Side-chain swaps in a minibinder against CCNA_00269

Methionine was the most distinctive residue of the binding site on CCNA_00269, a nucleoid-associated protein from Caulobacter vibrioides, recurring along its helices and in a loop near its C-terminus. The starting binder had 86 residues and met this surface mainly through its second helix. All structures and effects on binding were computed, and none was tested experimentally.

Target sequence: MKDLGGLMKQAQAMQQKLADAQARLAETTVDGTSGGGMVTVTLMGNGELVRVLMDESLVQPGEGEVIADLIIAAHADAKKKLDAKQAQMMQDAAGPMAGLMGGLPGMKF

Starting binder sequence: SPRLERAIIAFRLFNILYTDVMRFLERQARSLEEELERAERRGDREGAVRARRAKSRVEDLIFEVKFLHLQISVPMFMSILRLAEQ

The predicted pose of the binder on its target:
């Protein structure tokens, strides 16, 4: 049986983990690629697009639709990675608390 | 203690609300995934773009609601523990 002081220490640790995870995510960038690496898109942890890099060979007259499609694909790849990072952050911060509170009816994270 | 009982009831009601909101958002995400799949099968590029964008916005909201839930529920749980020590 866990005592109330031990539960409080675990909850306080969780609160600190949430704050730390939020700060870390705010400083994070993720890169997504497409076209075998010909296009790279960089997103901030808040989802803001901050960079698009393209292989010079791709930049040709009449290739606008191809370039646009590759940027969209690279962004989709970056977004998937950001979503995974956000999900991992949530699991690391909330996983122990969910277990701690899971014995009470109606309590889920 | 009446204060402890009220805190537990409030915490349970908050979590019921969270569960209902999440159930609704998850249903919306599934519906948009199905819409995306239908658009892709029929070659409707514009429809697929719209469905994909809408689904991404719902998934972002799901993350935000989960994060907000933790930010509120952890202090509520700590308050319950403090009251239980009295």
């Amino acid at each position: 049986m866990k005592d109330l002081g031990g539960l409080m220490k675990q909850a306080q640790a969780m609160q600190q983990k949430l704050a730390d995870a939020q700060a870390r995510l705010a400083e994070t960038t993720v890169d997504g690629t497409s076209g075998g690496g010909m296009v790279t898109v960089t997103l901030m942890g808040n989802g803001e697009l901050v960079r698009v890099l393209m292989d010079e060979s791709l930049v040709q007259p009449g290739e606008g639709e191809v370039i646009a499609d590759l940027i969209i694909a690279a962004h989709a790849d970056a977004k998937k990675k950001l979503d995974a990072k956000q999900a991992q952050m949530m699991q690391d911060a909330a996983g122990p608390m969910a277990g701690l509170m899971g014995g009470l009816p109606g309590m889920k994270f | 203690s009446p204060r402890l009982e009220r805190a537990i009831i409030a915490f349970r009601l908050f979590n019921i609300l969270y569960t209902d909101v999440m159930r609704f958002l998850e249903r919306q995400a599934r519906s948009l995934e199905e819409e995306l799949e239908r658009a892709e099968r029929r070659g409707d590029r514009e429809g697929a773009v719209r469905a994909r964008r809408a689904k991404s916005r719902v998934e972002d909201l799901i993350f935000e609601v989960k994060f907000l839930h933790l930010q509120i529920s952890v202090p509520m749980f700590m308050s319950i523990l403090r009251l239980a020590e009295q």

Each variant was built on the current lead, initially the starting binder, and compared with it. All swaps refer to binder residues.

(1) Following V74L, in the second helix, the target was predicted to be bound better. Valine had reached only target M97, whereas leucine also met M14 and Q15. The longer nonpolar side chain probably bridged the space between target helices more fully. This variant became the current lead.

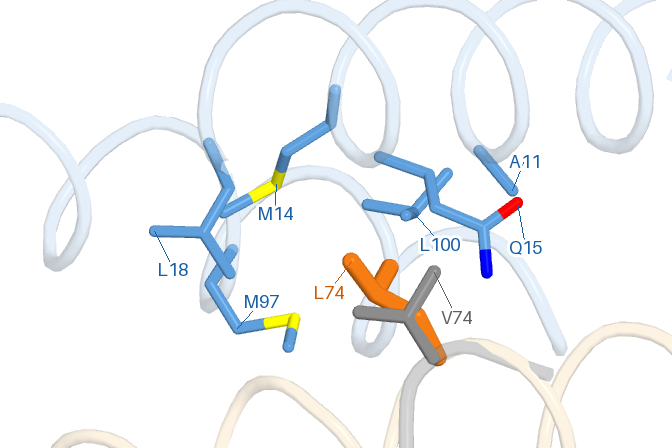
V74L near target M14, Q15 and M97, with the old side chain in gray, the new one in orange and target residues in blue. In every panel, a dashed line is a polar contact in that particular model; the discussion ignores those that don't recur across predictions.

(2) The sequence containing L81K bound the target far more loosely in the prediction. Binder L81, late in the second helix, had rested against target L7, M8 and L104; with lysine, no reliable complex was modeled. Burying a charge among these nonpolar side chains was probably too costly, and leucine was retained.

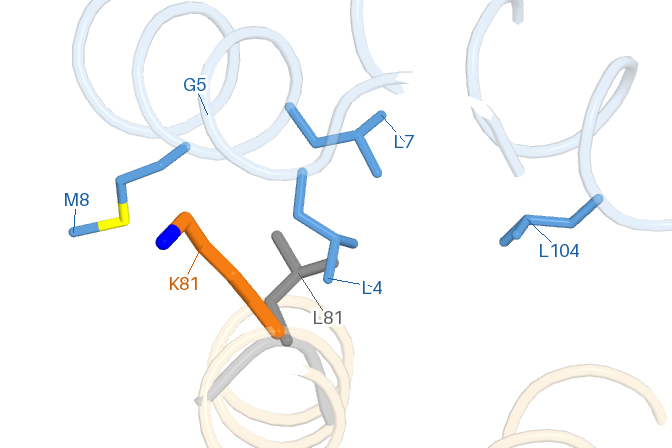
L81K beside target L7, M8 and L104.

(3) After L4I/F11M/L74Y/M78R, the binder was expected to hold the target far less tightly, and its placement became uncertain. In the first helix, binder L4 had made no consistent contact, while F11 had met target M101 and M107. In the second, L74 had met target M14, Q15 and M97, and M78 had met target M8, A11 and Q12. A bulky tyrosine or charged arginine may have disrupted this largely nonpolar fit, but the effects could not be separated. All four swaps were dropped.

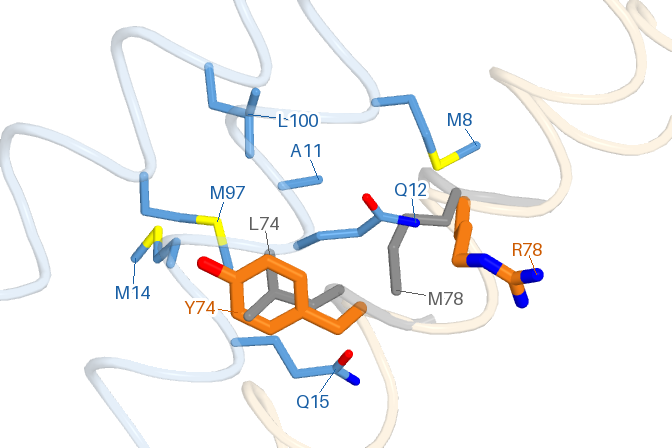
L74Y/M78R with target M8, A11, Q12, M14, Q15 and M97.

(4) Binding was evaluated for F63Y/F67D, which hurt it in the model. Binder Y63 met target A87 and M90, giving up the phenylalanine's contacts with Q86 and M89. Binder F67 had covered target L18, Q22 and M89, whereas aspartate only grazed Q22 and M90. Lost nonpolar coverage midway along the second helix was a plausible cause, although neither swap was isolated. The pair was rejected.

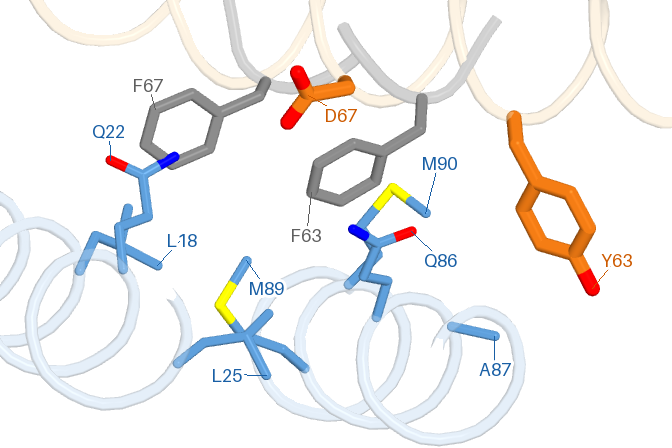
F63Y/F67D near target L18, Q22, Q86, A87, M89 and M90.

(5) Adding L74Q was predicted to make binding far weaker. Leucine's contacts with target M14, Q15 and M97 gave way to an uncertain binding arrangement. Glutamine offers ample reach but ends in a polar amide, suggesting that the earlier gain over valine depended on nonpolar character as well as length. L74 stayed.

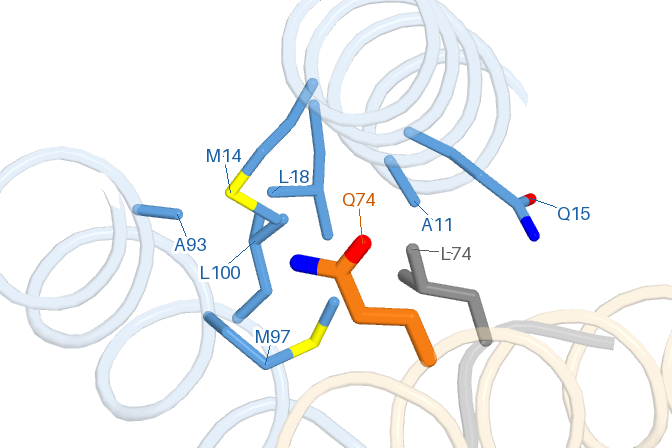
L74Q among target M14, Q15 and M97.

(6) F77I/E85M was examined next, and computed binding was enhanced by it. Binder F77 had touched target A11, L100, M101 and L104, while isoleucine kept only L104. Methionine at the helix end met target L4, as glutamate had, but offered it a nonpolar partner. Binder F11 and I80 gained contact with target L104, and binder R12 with target M107. The smaller residue at 77 may have let the target loop settle closer, though this variant could not apportion the gain. Both swaps were carried forward.

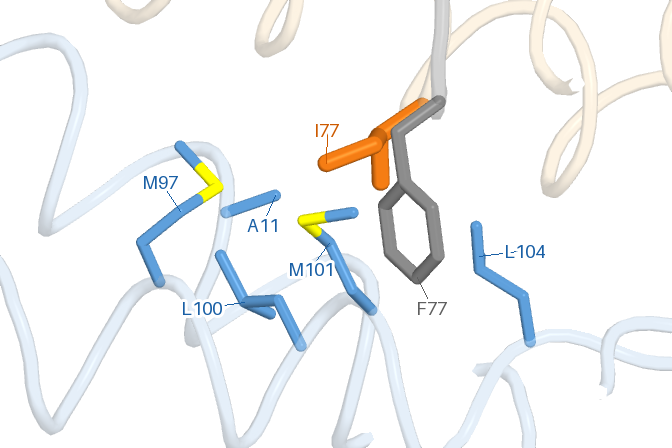
F77I with target A11, L100, M101 and L104.

(7) Following I80L, the target was expected to be bound about as well as by the current lead. Isoleucine had lain against target loop residues L104 and P105, whereas leucine only brushed L104. The reduced contact carried no evident penalty, suggesting some tolerance of side-chain shape here. I80 was kept.

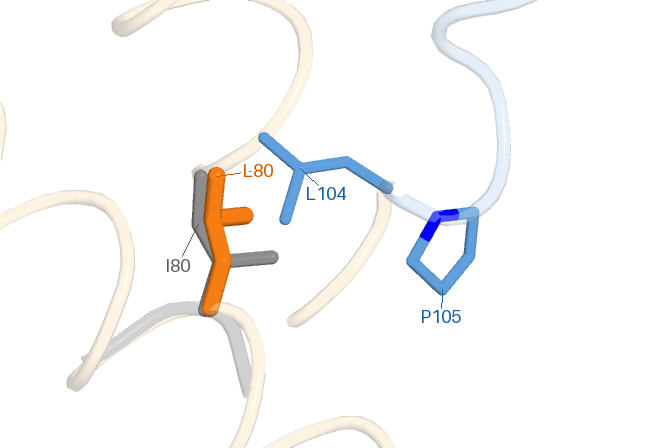
I80L beside target L104 and P105.

(8) The sequence containing R12D/M85F bound more loosely in the model. Binder R12, in the first helix, had hydrogen-bonded to the backbone of target G106 and leaned on M107; the short, acidic aspartate made no lasting contact. Phenylalanine at 85 still met target L4. Losing the hold on the loop was a plausible explanation, but a cost from the ring could not be excluded. Neither swap was adopted.

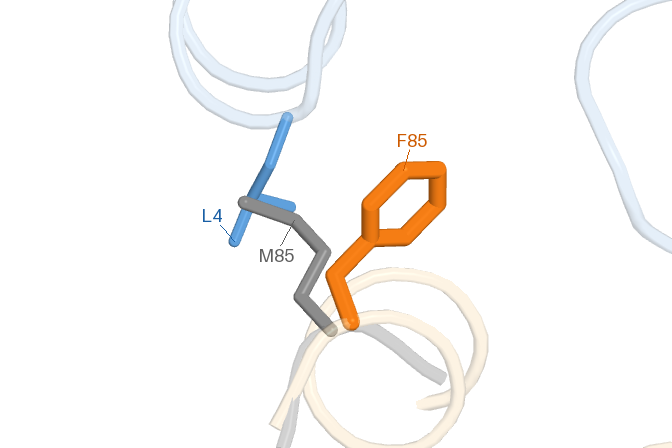
M85F next to target L4.

(9) After I77D, the binder was predicted to hold the target far more weakly. Isoleucine had contacted target L104, and with aspartate the complex could not be modeled reliably. A carboxylate facing this leucine- and methionine-rich region would probably shed water without finding a compensating partner. I77 remained.

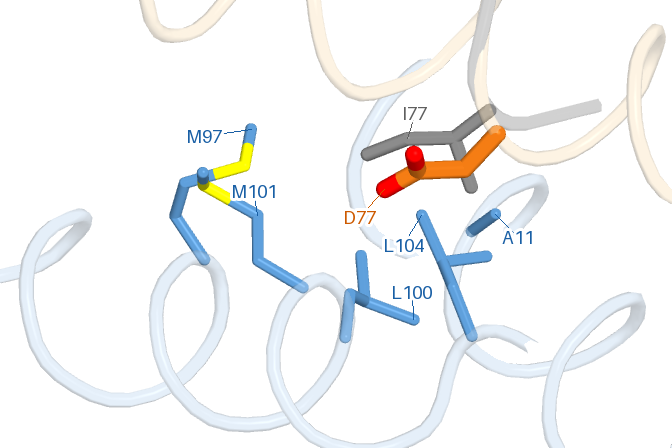
I77D facing target M97, L100, M101 and L104.

(10) F67L was evaluated and helped predicted binding. Phenylalanine had contacted target L18, Q22, M89 and M90, while leucine retained Q22 and M90. The contacts alone did not explain the gain; leucine may have fitted more comfortably between the helices while remaining nonpolar. This variant became the current lead.

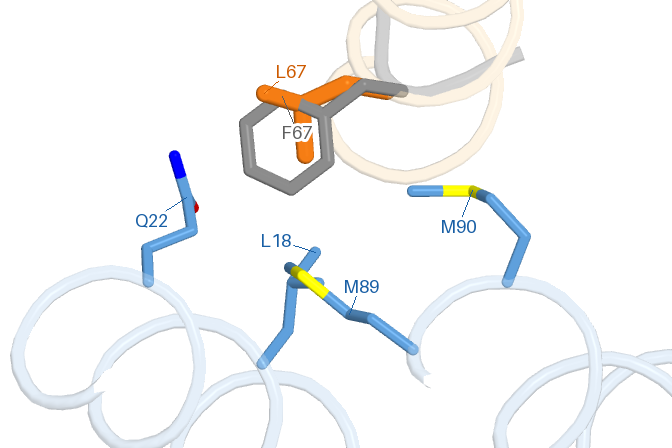
F67L among target L18, Q22, M89 and M90.

(11) Adding I77F was expected to weaken binding. Isoleucine now met target M97 and L104, whereas the restored ring met L100, M101 and L104. Elsewhere, binder F11 lost target L104, binder R12 lost its side-chain contact with target M107, and binder F63 lost target M89. This single reversal supported a contribution from F77I in variant 6 and suggested that the ring gained its own contacts at the expense of others. I77 was retained.

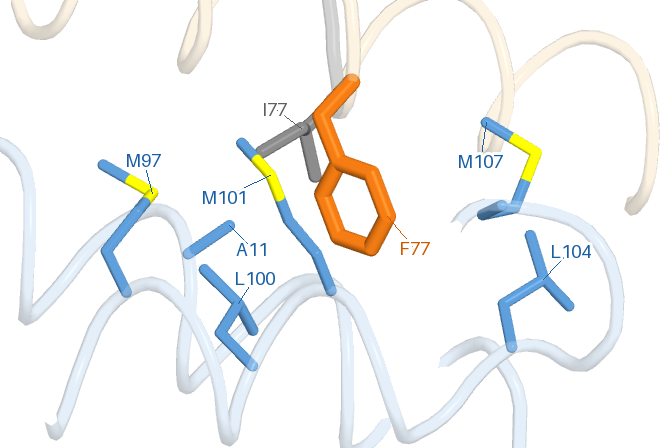
I77F with target M97, L100, M101 and L104.

(12) E59R was examined, and modeled binding was essentially unaffected. Binder E59, in the second helix, had placed a negative charge near target D83. Arginine removed that pairing but made only glancing contact with D83, perhaps leaving the site too exposed to water for the charge reversal to matter. The swap was not adopted.

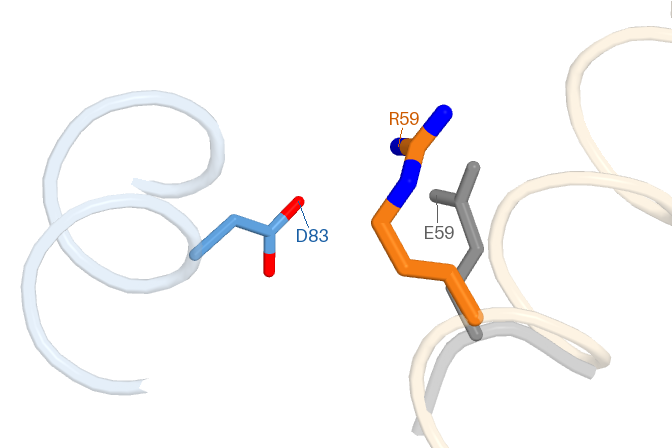
E59R near target D83.

(13) Following F11L, the target was predicted to be bound about as well as before. Leucine kept the contacts with target M101 and M107 but lost L104. Binder I77 gained target M101, while binder S73 lost target M97. These changes may have balanced out, and an aromatic ring appeared dispensable at this first-helix position. The current lead kept F11.

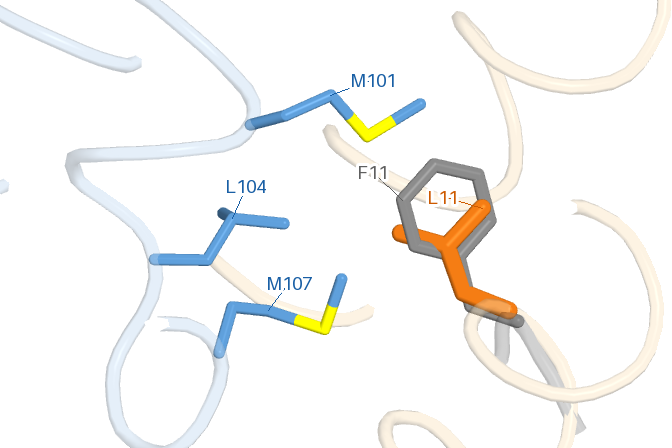
F11L beside target M101, L104 and M107.

(14) The sequence containing I80L, now on a background with L67, bound with roughly unchanged computed tightness. Leucine again traded isoleucine's contacts with target L104 and P105 for a light touch on L104, and binder S73 lost target M97. As in variant 7, either nonpolar isomer seemed adequate, and I80 stayed.

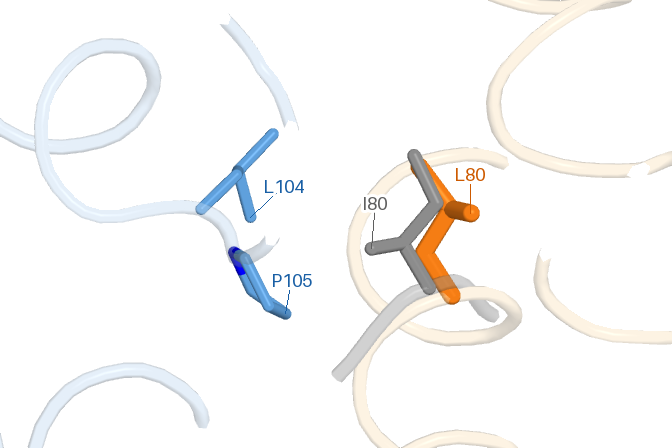
I80L at target loop residues L104 and P105.

(15) After L67A, the binder was expected to hold the target far less tightly. Leucine had rested on target Q22 and M90, but alanine scarcely reached M90. Binder F63 lost target M89, the hydrogen bond from binder Q71 to target Q22 disappeared, and binder E59 no longer lay near target D83. A methyl group probably left the site underfilled and unsettled its neighbors, so the benefit of shrinking this residue stopped well short of alanine. L67 was kept.

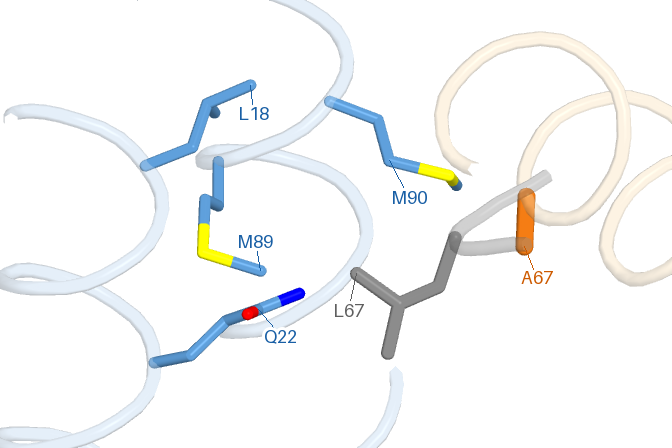
L67A with target Q22, M89 and M90.

(16) I77F/M78K was evaluated and hurt binding in the prediction. The ring met target L100, M101, L104 and M107 but left M97, and binder F11, R12 and S73 lost contacts with target L104, M107 and M97, respectively. Lysine kept methionine's contacts with target M8 and A11, lost Q12 and hydrogen-bonded to Q15. Because I77F alone had already been unfavorable, the effect of lysine remained unclear. Both swaps were discarded.

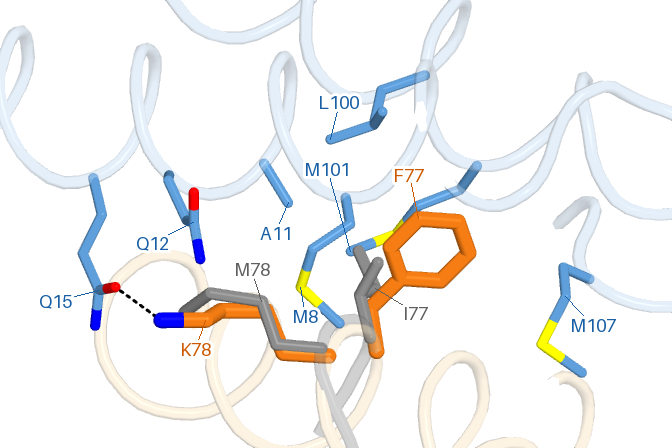
I77F/M78K near target M8, A11, Q15, L100, M101 and M107.

(17) Adding T19R/S56D/E59R/K66Q was predicted to make binding tighter. Position 19, in the first helix, made no consistent contact with either residue. Binder D56 met target K79 more fully than serine had, although it also lay near the like-charged D83. Binder R59 replaced an acidic side chain and settled against target D83, and Q66 preserved lysine's contact with target M90. Binder F63 gained target L25, and binder L67 gained target L18. Better charge matching may have contributed, but E59R alone had been neutral and no single swap could be credited. All four were carried forward.

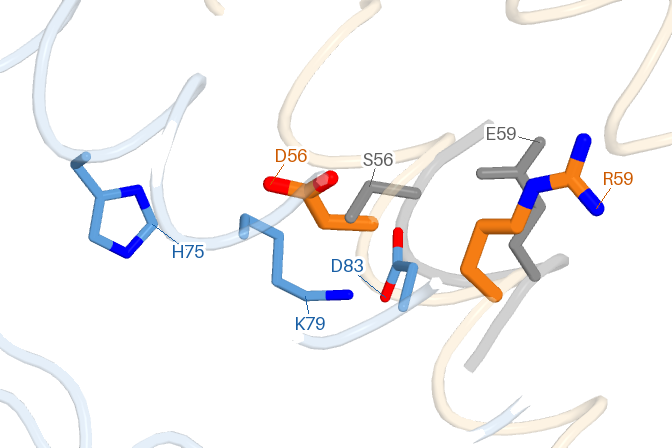
S56D/E59R near target H75, K79 and D83.

(18) I80N/M85F was examined, and computed binding was greatly diminished. Binder I80 had met target L104 and P105, and M85 had met target L4; the variant gave no dependable complex. Polar asparagine probably suited the nonpolar loop poorly, unlike leucine. However, M85F had also appeared in unfavorable variant 8 and was never tested alone. The pair was rejected.

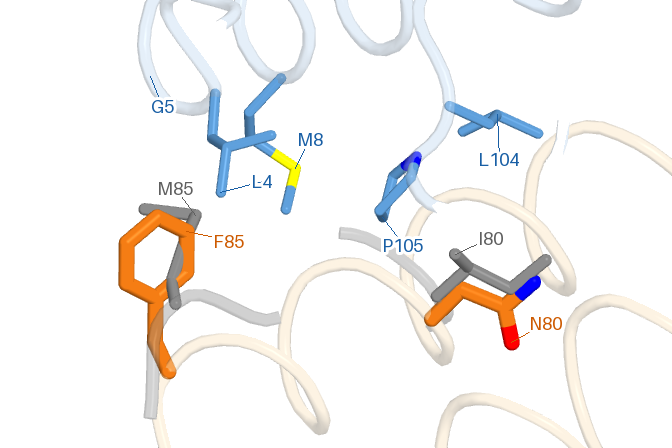
I80N/M85F with target L4, L104 and P105.

The best design overall was variant 17, carrying T19R/S56D/E59R/K66Q/F67L/V74L/F77I/E85M. It was predicted to bind far better than the starting binder, with a confidently modeled interface.

Final binder sequence: SPRLERAIIAFRLFNILYRDVMRFLERQARSLEEELERAERRGDREGAVRARRAKDRVRDLIFEVQLLHLQISLPMIMSILRLAMQ

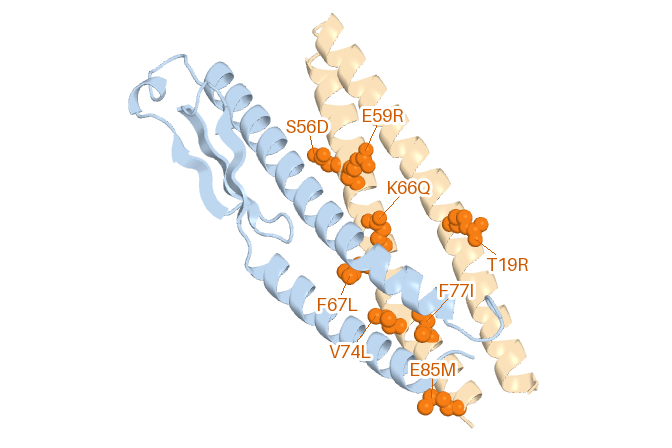
The final complex, with the target in pale blue, the binder in pale orange and side chains that differ from the start as orange spheres.

Overall, the predictions favored a stripe of medium-sized nonpolar side chains along the binder's second helix. Leucine was preferred at 67, against target L18, Q22 and M90; at 74, against target M14, Q15 and M97; and at 81, against target L7, M8 and L104. Isoleucine was preferred at 77, beside target M97 and L104. Binder F63, L70, M78 and M85 completed the stripe, although their individual contributions were not isolated. Near the target loop, position 80 accepted isoleucine or leucine, and position 11 phenylalanine or leucine.

The favored design also had polar contacts around this stripe: hydrogen bonds from binder R12 to the target G106 backbone and from binder Q71 to target Q22, and salt bridges from binder R45 and D60 to target D69 and K79, respectively. Binder D56 and R59 faced target K79 and D83, with support only as part of a combined change. The predictions argued against lysine at 81, aspartate at 77 and glutamine at 74, against undersized residues such as alanine at 67 or valine at 74, and against phenylalanine at 67 or 77, where smaller aliphatic side chains did better despite touching fewer target residues.